# A nanobody against adenosylcobinamide kinase

Target, adenosylcobinamide kinase from *Companilactobacillus*: MEHLIMVTGGSRSGKSEFAENLYSRDQSVCYIATGMVDRSDAEMTDRINKHQQRRSSQWSTEERYQDLAGFLNRSSDQYFLLDDATNMITNLFFDWVNHQIKDTDQSFDQFVEQMTSSQIDEVTSLIIQQWSHLLAVASRREKKLVIVTNEVGLGIVPATKLSRVLRDIYGSANKLIAHRSDQVWFVISGISQKIK

Starting nanobody, numbered sequentially: QVQLVESGGGLVQAGGSLRLSCAASGYTSRLLSMGWYRQAPGKERELVAGITFVFGETYYADSVKGRFTISRDNAKNTVYLQMNSLKPEDTAVYYCAAGYLPSPDYSYWGQGTQVTVSS

Folding the sequences together gives this model.
């Protein structure tokens, strides 16, 4: 049974709309919003609520980027849309750096600029492990999971070390997700192509 | 927190040009995207242009493609909006936005700068 579907493409390619349309309007889908961080900004809260109105009233929303494997394991829902993997990874990376510096005088910038290859491998492995657990739970519990990602192409020159480190982690996660997915869709300019 | 300060707005005749600037200050080290929105009287705020830092992508509303150009100065955490061939319908308050995510999901907003294009 095909449970895992990856939908990838550039920013604003139409990939999220395509991913939503992989489900019918009358299905009960749990939308996992991974870009929501703990903010006290009332304008951001209002924007989140307006985005939720775009989806079917039968859909639910889970604002979460941590412990998605545990969440899926406990959920009674059968259909999930994860939007998106890149934001999940970004938030997990920021959490990891903040944990590394919390009892130090280092700034975020100083820490990232001085990260060794060993530290990059460590955080990459931790994030990939969370993805492996999530995908294993989805398969074991026979839940359908559509995952939206950003395609990391070749030839883009990252402007900062932060961007280069994140791009590499995104690429590693995308390879795992694509390998484990039953289908992979690439979306460009609102046009989709199945590539697996 | 991040503070965003827009500048460069003003009055200009149709066909003219303006260059908007948005300088970010505060905790700017985590910013991964910035962009410009605009809001005309009685209308909803709409995306004009944006730039992402990890993927290096730029994007534009259809109404401004070919006329507006977004660019970034990484050293100063500053983005610019070069607006050419301005039309009266470009009249709006222009807002800078920025976020910690590699997509256009912004957490921080400036106070806005007025652009008025006379016919």
């Amino acid at each position: 049974m095909e449970h895992l579907i990856m939908v990838t493409g550039g920013s604003r390619s139409g990939k999220s709309e395509f991913a939503e349309n992989l489900y019918s309007r009358d299905q009960s889908v749990c939308y996992i919003a991974t870009g929501m961080v703990d903010r006290s900004d009332a304008e951001m809260t209002d924007r989140i609520n307006k985005h939720q109105q775009r989806r079917s009233s039968q859909w639910s929303t889970e604002e979460r980027y941590q412990d998605l494997a545990g969440f899926l394991n406990r959920s009674s829902d059968q259909y999930f849309l994860l939007d998106d993997a890149t934001n999940m990874i970004t938030n997990l990376f920021f959490d990891w750096v903040n944990h590394q510096i919390k009892d130090t005088d280092q700034s975020f910038d100083q820490f990232v600029e001085q990260m060794t290859s060993s530290q990059i491998d460590e955080v990459t492995s931790l994030i990939i492990q969370q993805w492996s657990h999530l995908l294993a739970v989805a398969s074991r519990r026979e839940k359908k999971l559509v995952i939206v990602t950003n395609e990391v192409g070749l030839g883009i020159v990252p402007a900062t070390k932060l961007s280069r480190v994140l791009r590499d982690i995104y690429g590693s996660a995308n390879k795992l997700i694509a390998h484990r997915s039953d289908q992979v869709w690439f979306v460009i300019s609102g046009i989709s192509q199945k590539i697996k | 927190q991040v503070q965003l300060v827009e500048s460069g707005g003003g009055l200009v005749q149709a066909g003219g040009s303006l260059r908007l600037s948005c300088a970010a200050s505060g905790y700017t080290s985590r910013l991964l995207s910035m962009g410009w929105y605009r809001q005309a009287p009685g209308k909803e705020r709409e995306l004009v242009a944006g730039i992402t830092f990890v993927f290096g992508e730029t994007y534009y509303a259809d109404s401004v493609k070919g006329r507006f150009t977004i660019s970034r100065d990484n050293a100063k955490n500053t983005v610019y909006l070069q607006m050419n061939s301005l039309k009266p319908e470009d009249t709006a308050v222009y807002y800078c936005a920025a976020g910690y995510l590699p997509s256009p999901d912004y957490s921080y907003w400036g106070q806005g700068t007025q652009v008025t294009v006379s016919s």

All structures and effects on binding described here were computed, and none has been checked by experiment.

## The binder's CDR loops

Round 1 applied R30F+V54L+S107G to the starting design, the initial reference, and was predicted to diminish binding severely. In the reference, R30 of CDR1 lay against target F94 and F108, V54 of CDR2 against the helix bearing target S163, R167 and Y170, and S107 of CDR3 grazed target D41. The variant could not be placed reliably, so its contacts were unknown. Bulkier side chains may have crowded either patch. The replacements were dropped.

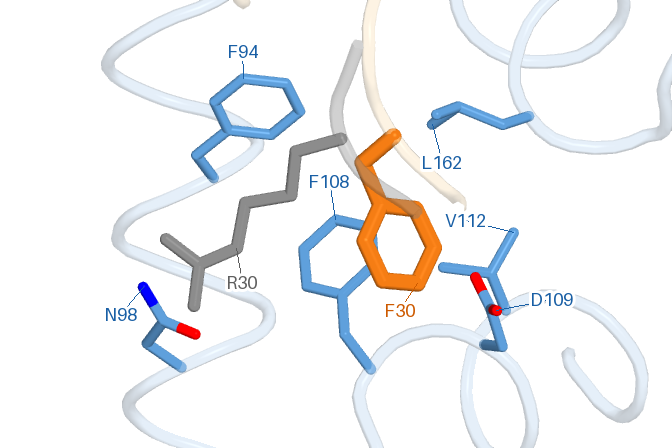
R30F overlaid on the reference pose near target F94 and F108, with the old side chain gray, the new one orange and target residues blue. Here and below, any dashes link polar atoms that lie close in one sampled model; the text counts only contacts that most of the models share.

Round 2, S103T+D105N in CDR3, was predicted to boost binding. Binder S103 had only brushed target N87, whereas T103 also reached lightly toward target S11, D84 and N150. Binder N105 gave up the aspartate's salt bridge to target R47 for faint contacts with target G35, V37 and T45. Such contacts hardly explained the gain, although threonine's extra methyl may have helped settle the loop. This variant became the reference.

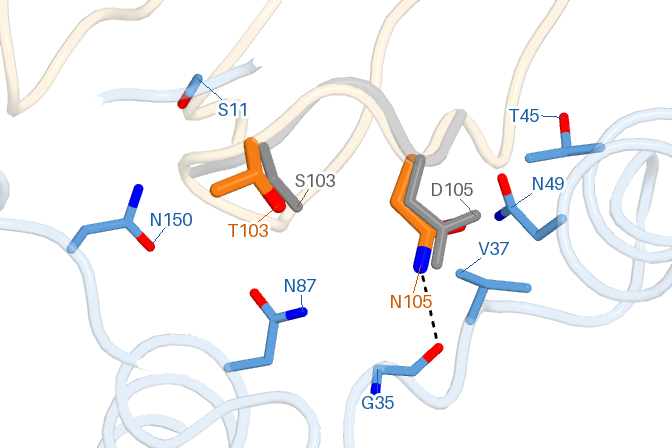
S103T+D105N among target S11, G35, V37, N87 and N150.

In round 3, the CDR3 set P102V+S107R+Y108L was predicted to be very damaging. Binder P102 had rested on target T86, T90 and Y170, while S107 hydrogen-bonded along the target's D38–D41 stretch and Y108 to target D38. No dependable complex emerged. Removing both proline's backbone restraint and tyrosine's hydroxyl could have loosened the loop, and the reference stood.

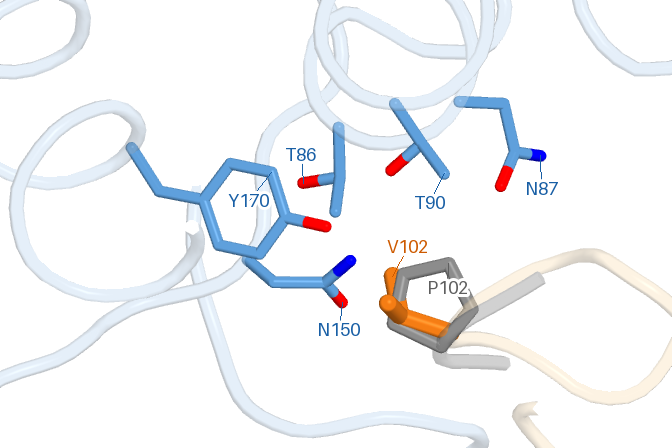
P102V beside target T86, T90 and Y170.

Round 4 tested T103S+S107D, also in CDR3, and predicted binding diminished. Serine at binder 103 reached only target S11 and N87. Binder D107 lost the serine's hydrogen bonds and merely skimmed target D41 and M44, perhaps because a carboxylate suited that acidic stretch poorly. Framework R45 of the binder traded packing against target M44 for a salt bridge to target E43. Neither replacement was kept.

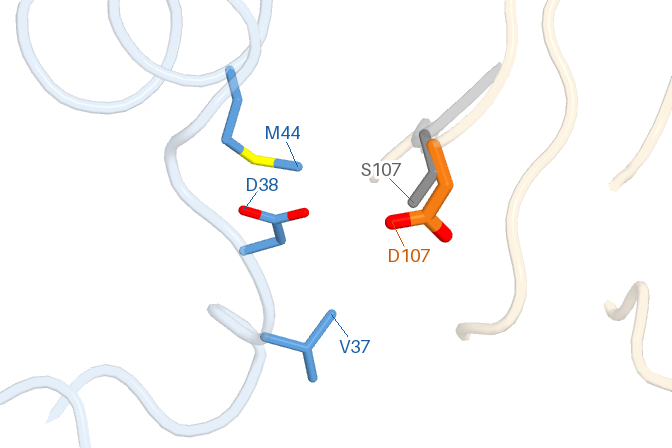
S107D near target V37, D38 and M44.

## The target's S11–R12 loop and N87 helix

Round 5 brought Y59F+Y100I, which was predicted to be tolerated, with essentially no change in binding. In CDR2, F59 lost tyrosine's hydrogen bond to target S11 but still lay against target S11 and R12, suggesting that the ring mattered more than the hydroxyl. Position 100 in CDR3 stayed on the fringe of target T90 and F94. The reference was unchanged.

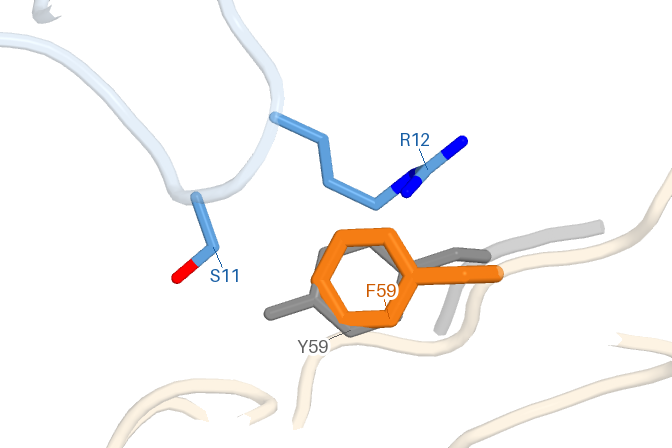
Y59F next to target S11 and R12.

For round 6, Y100E+L101F+P104E in CDR3 was predicted to be advantageous. Binder F101 kept leucine's contacts with target G35, N87 and T90 and extended to V37 and N91, as a broad ring could. Where proline had scarcely met target S11, binder E104 formed a salt bridge with target R12. Binder E100 remained peripheral, and P102 slipped off target T90. Wider packing and charge pairing were both plausible contributors, and all three replacements entered the reference.

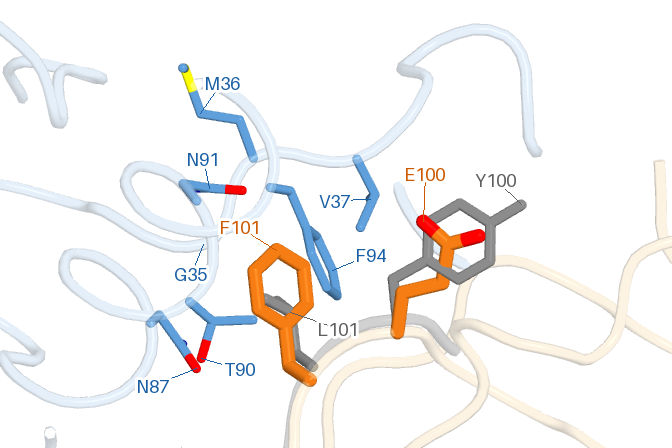
Y100E+L101F beside target G35, V37, N87, T90, N91 and F94.

With R30I+Y59L+F101L, round 7 was predicted to diminish binding sharply. The set shortened the CDR1 side chain lying on target F94 and F108, and removed the rings facing target R12 and the N87 helix. The modeled complex was too uncertain to interpret. Leucine had already served at binder 101 in earlier references, so F101L alone seemed an insufficient explanation. The variant was set aside.

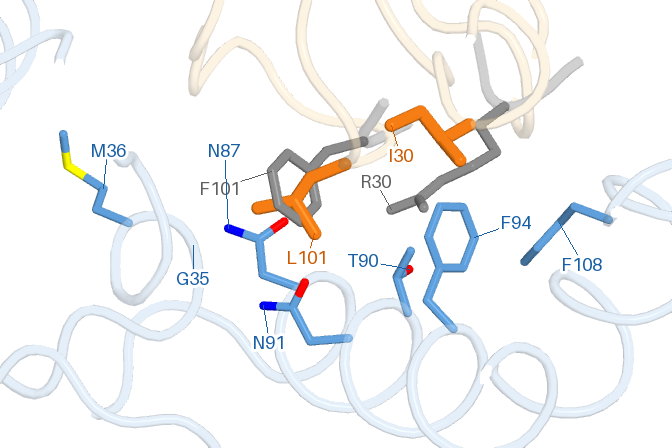
R30I+F101L near target N87, T90, F94 and F108.

Round 8 paired S29N+E57S and was predicted to be highly damaging. In the reference, S29 of CDR1 hydrogen-bonded to target D109, while E57 of CDR2 lay against target G10 and bonded to both the backbone and side chain of target S11. No trustworthy placement was found. Serine may have been too short to replace glutamate there, though the asparagine could also have been responsible. Both were discarded.

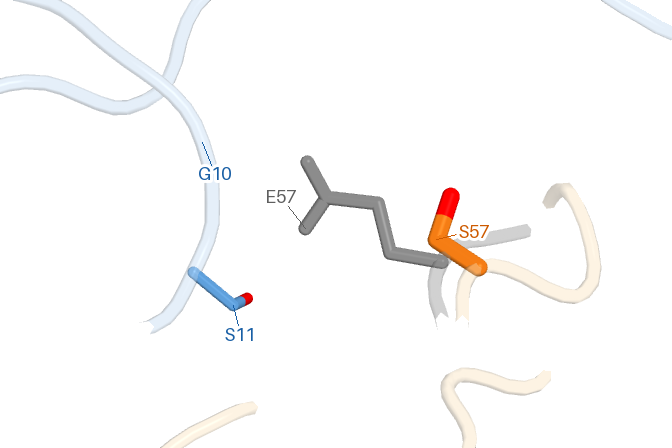
E57S overlaid on the reference pose at target G10 and S11.

## The target's hydrophobic patches

Round 9, L32N+F101N+S107K, brought a steep fall in predicted binding. L32 of CDR1 had nestled against target L162 and L166, binder F101 had covered part of the N87 helix, and binder S107 had only skirted target V37 and D41. The variant had no credible pose. Asparagine's amide is costly to bury without hydrogen-bond partners, making it a likely mismatch for the target's leucines. The reference remained.

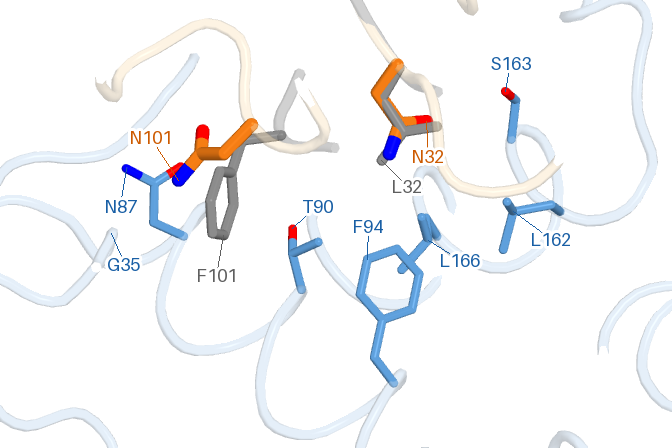
L32N+F101N overlaid on the reference pose near target N87, T90, L162 and L166.

R30W+S107G, in round 10, was predicted to diminish binding greatly. Tryptophan might seem a natural partner for target F94 and F108, but no convincing complex formed. Its rigid ring may not have fitted where binder R30 had laid a flexible chain. Glycine at the lightly engaged 107 could also have made CDR3 floppier. As in round 1, the aromatic and the glycine came together, so their effects could not be separated. Neither was retained.

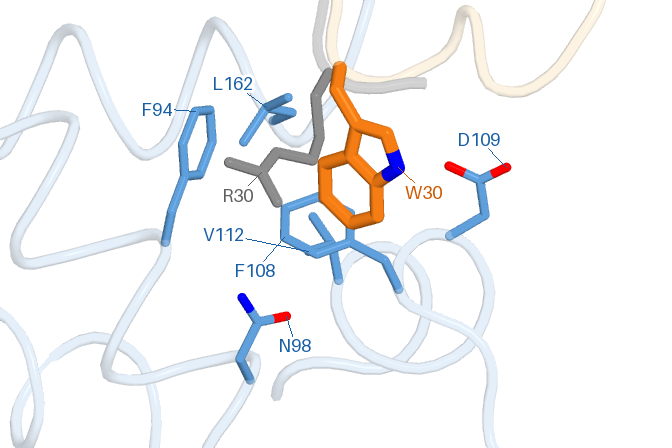
R30W overlaid on the reference pose beside target F94, F108 and D109.

Round 11 combined R30V+E104L+S107D and was predicted to be severely damaging. Valine offered less reach toward target F94 and F108, leucine could not preserve the salt bridge to target R12, and aspartate added negative charge near target D41. Any of these might have hurt, but the variant's position was too doubtful to tell. It was not carried forward.

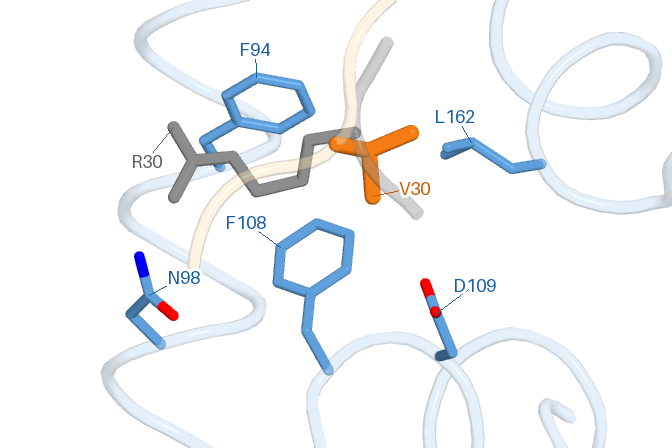
R30V near target F94, N98 and F108.

In round 12, Y59H+F101W+P102S was predicted to diminish binding markedly. The replacements put a smaller, more polar ring opposite target S11 and R12, a larger one opposite the N87 helix, and a flexible serine where proline had met target T86 and Y170. With no reliable pose, crowding and loop loosening remained conjectures. The reference was kept.

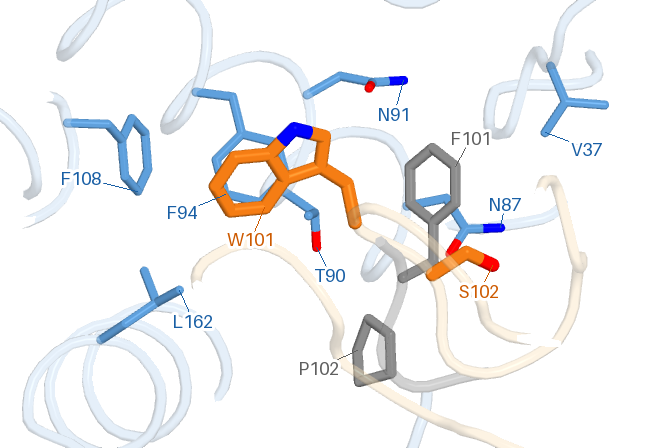
F101W+P102S overlaid on the reference pose near target N87, T90, N91 and F94.

## CDR2 and its neighbors

Round 13 introduced T52D+F53T in CDR2, a pair predicted to boost binding. Binder F53 had only grazed target P158 and S163, whereas T53 hydrogen-bonded to S163 through both its backbone and its side chain. Binder D52 made no lasting contact, losing threonine's faint touch on target S11, and in CDR3, T103 settled against target T86. A small hydroxyl-bearing residue plausibly suited the target serine better than a loosely placed ring, though T52D may have helped indirectly. The pair joined the reference.

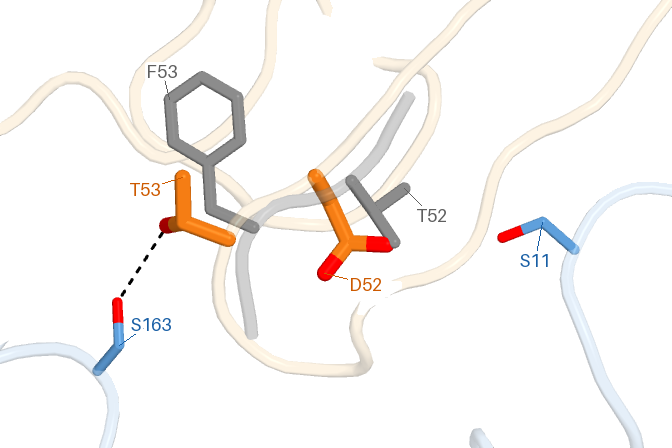
T52D+F53T with target S11 and S163.

For round 14, R30I+Y59F was predicted to be strongly damaging. Binder I30 still met target F94 and F108, and F59 still met target S11 and R12. Binder E100 gained packing against target F94, while T103 lost target T86. These small shifts did not explain so large a drop. Since Y59F had been tolerated in round 5, albeit in another background, suspicion fell on R30I. Arginine can interact with aromatic faces through its charged group, which isoleucine lacks. The reference held.

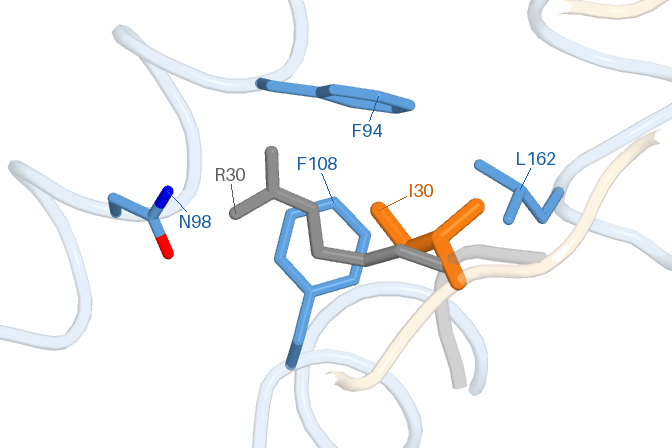
R30I against target F94 and F108.

Round 15 tried V54Q+T103N+E104Q, and predicted binding diminished drastically. Binder V54 had fitted against target S163, R167 and Y170. In CDR3, T103 had combined packing against target T86 with a hydrogen bond to N87, and E104 had paired with target R12. The variant could not be positioned with confidence. The amides probably matched neither the compact, branched shapes nor the charge they replaced, and were dropped.

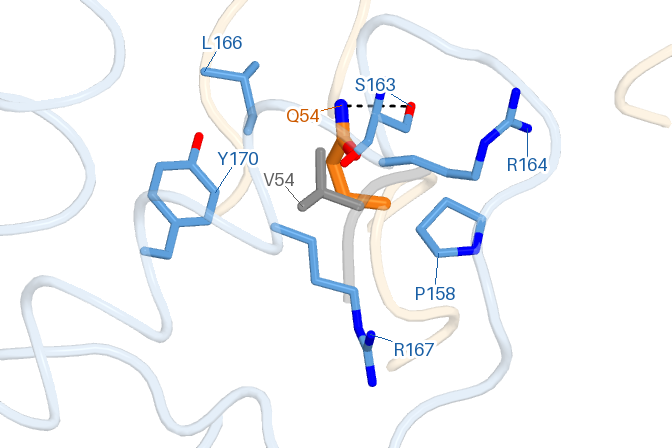
V54Q beside target S163, R167 and Y170.

## CDR3 beside target G35 and R47

In round 16, F101L+E104D+N105R was predicted to be very damaging. Binder L101 lost the ring's contact with target N91, while D104 formed salt bridges to target R12 and R47. Binder R105, replacing a loosely engaged asparagine, leaned on target G35 but brought positive charge close to target R47. Binder S29 gained packing against target D109, but binder L47, Y59 and T103 lost theirs against target R12, S11 and T86, respectively. Repulsion and lost packing may have outweighed the added salt bridge. The set was not adopted.

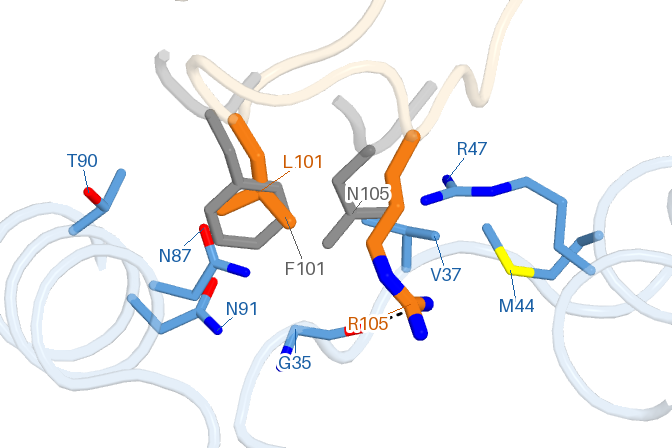
F101L+N105R among target G35, R47, N87, T90 and N91.

Y59E+N105H, in round 17, was predicted to diminish binding. Binder E59 formed a salt bridge with target R12 but no longer covered S11, and the binder's framework L47 lost contact with R12. Binder H105 replaced faint contacts with a hydrogen bond to target N87. The new polar bonds apparently did not make up for the lost packing, so the reference stayed.

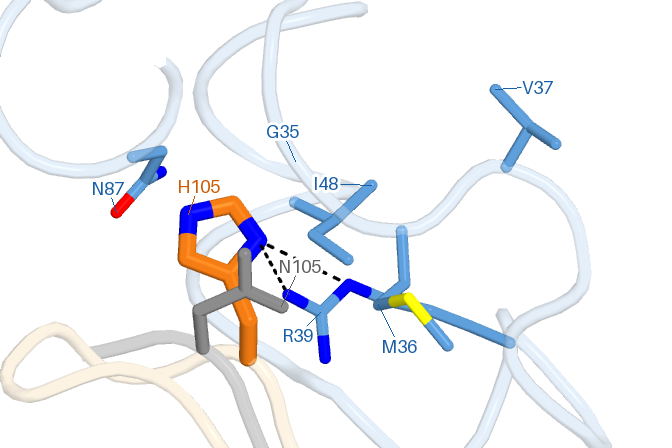
N105H near target G35, V37 and N87.

## What this target wants from a binder

The best design came from round 13 and carried T52D+F53T+Y100E+L101F+S103T+P104E+D105N. It was predicted to bind far better than the start, with moderate confidence in its modeled interface.

Final nanobody: QVQLVESGGGLVQAGGSLRLSCAASGYTSRLLSMGWYRQAPGKERELVAGIDTVFGETYYADSVKGRFTISRDNAKNTVYLQMNSLKPEDTAVYYCAAGEFPTENYSYWGQGTQVTVSS

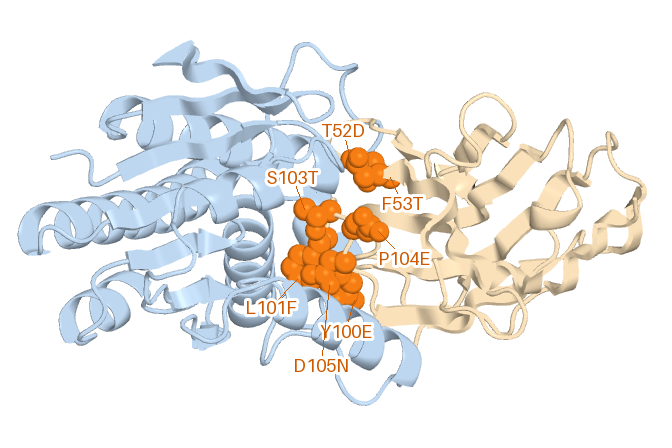
The whole final complex, with the target pale blue, the binder pale orange and side chains that differ from the start as orange spheres.

The predictions favor a binder with close packing and a few well-placed polar groups, although replacements always came in sets, so single-position preferences are inferences. In CDR1, they favor R30 against target F94 and F108, hydrophobic L32 against target L162 and L166, and small S29 bonding to target D109. In CDR2, they favor T53 bonding to target S163, compact V54 and the never-varied F55 against target Y170, E57 reaching target S11, and a six-membered ring at 59 over target S11 and R12. In CDR3, they favor F101, P102 and T103 along the target's T86–N91 stretch, with acidic E104 facing target R12.

The predictions argue against hydrophobic substitutes for binder R30, polar replacements for L32 or V54, loss of P102, and positive charge near target R47. They also caution against giving up packing for an extra salt bridge or hydrogen bond.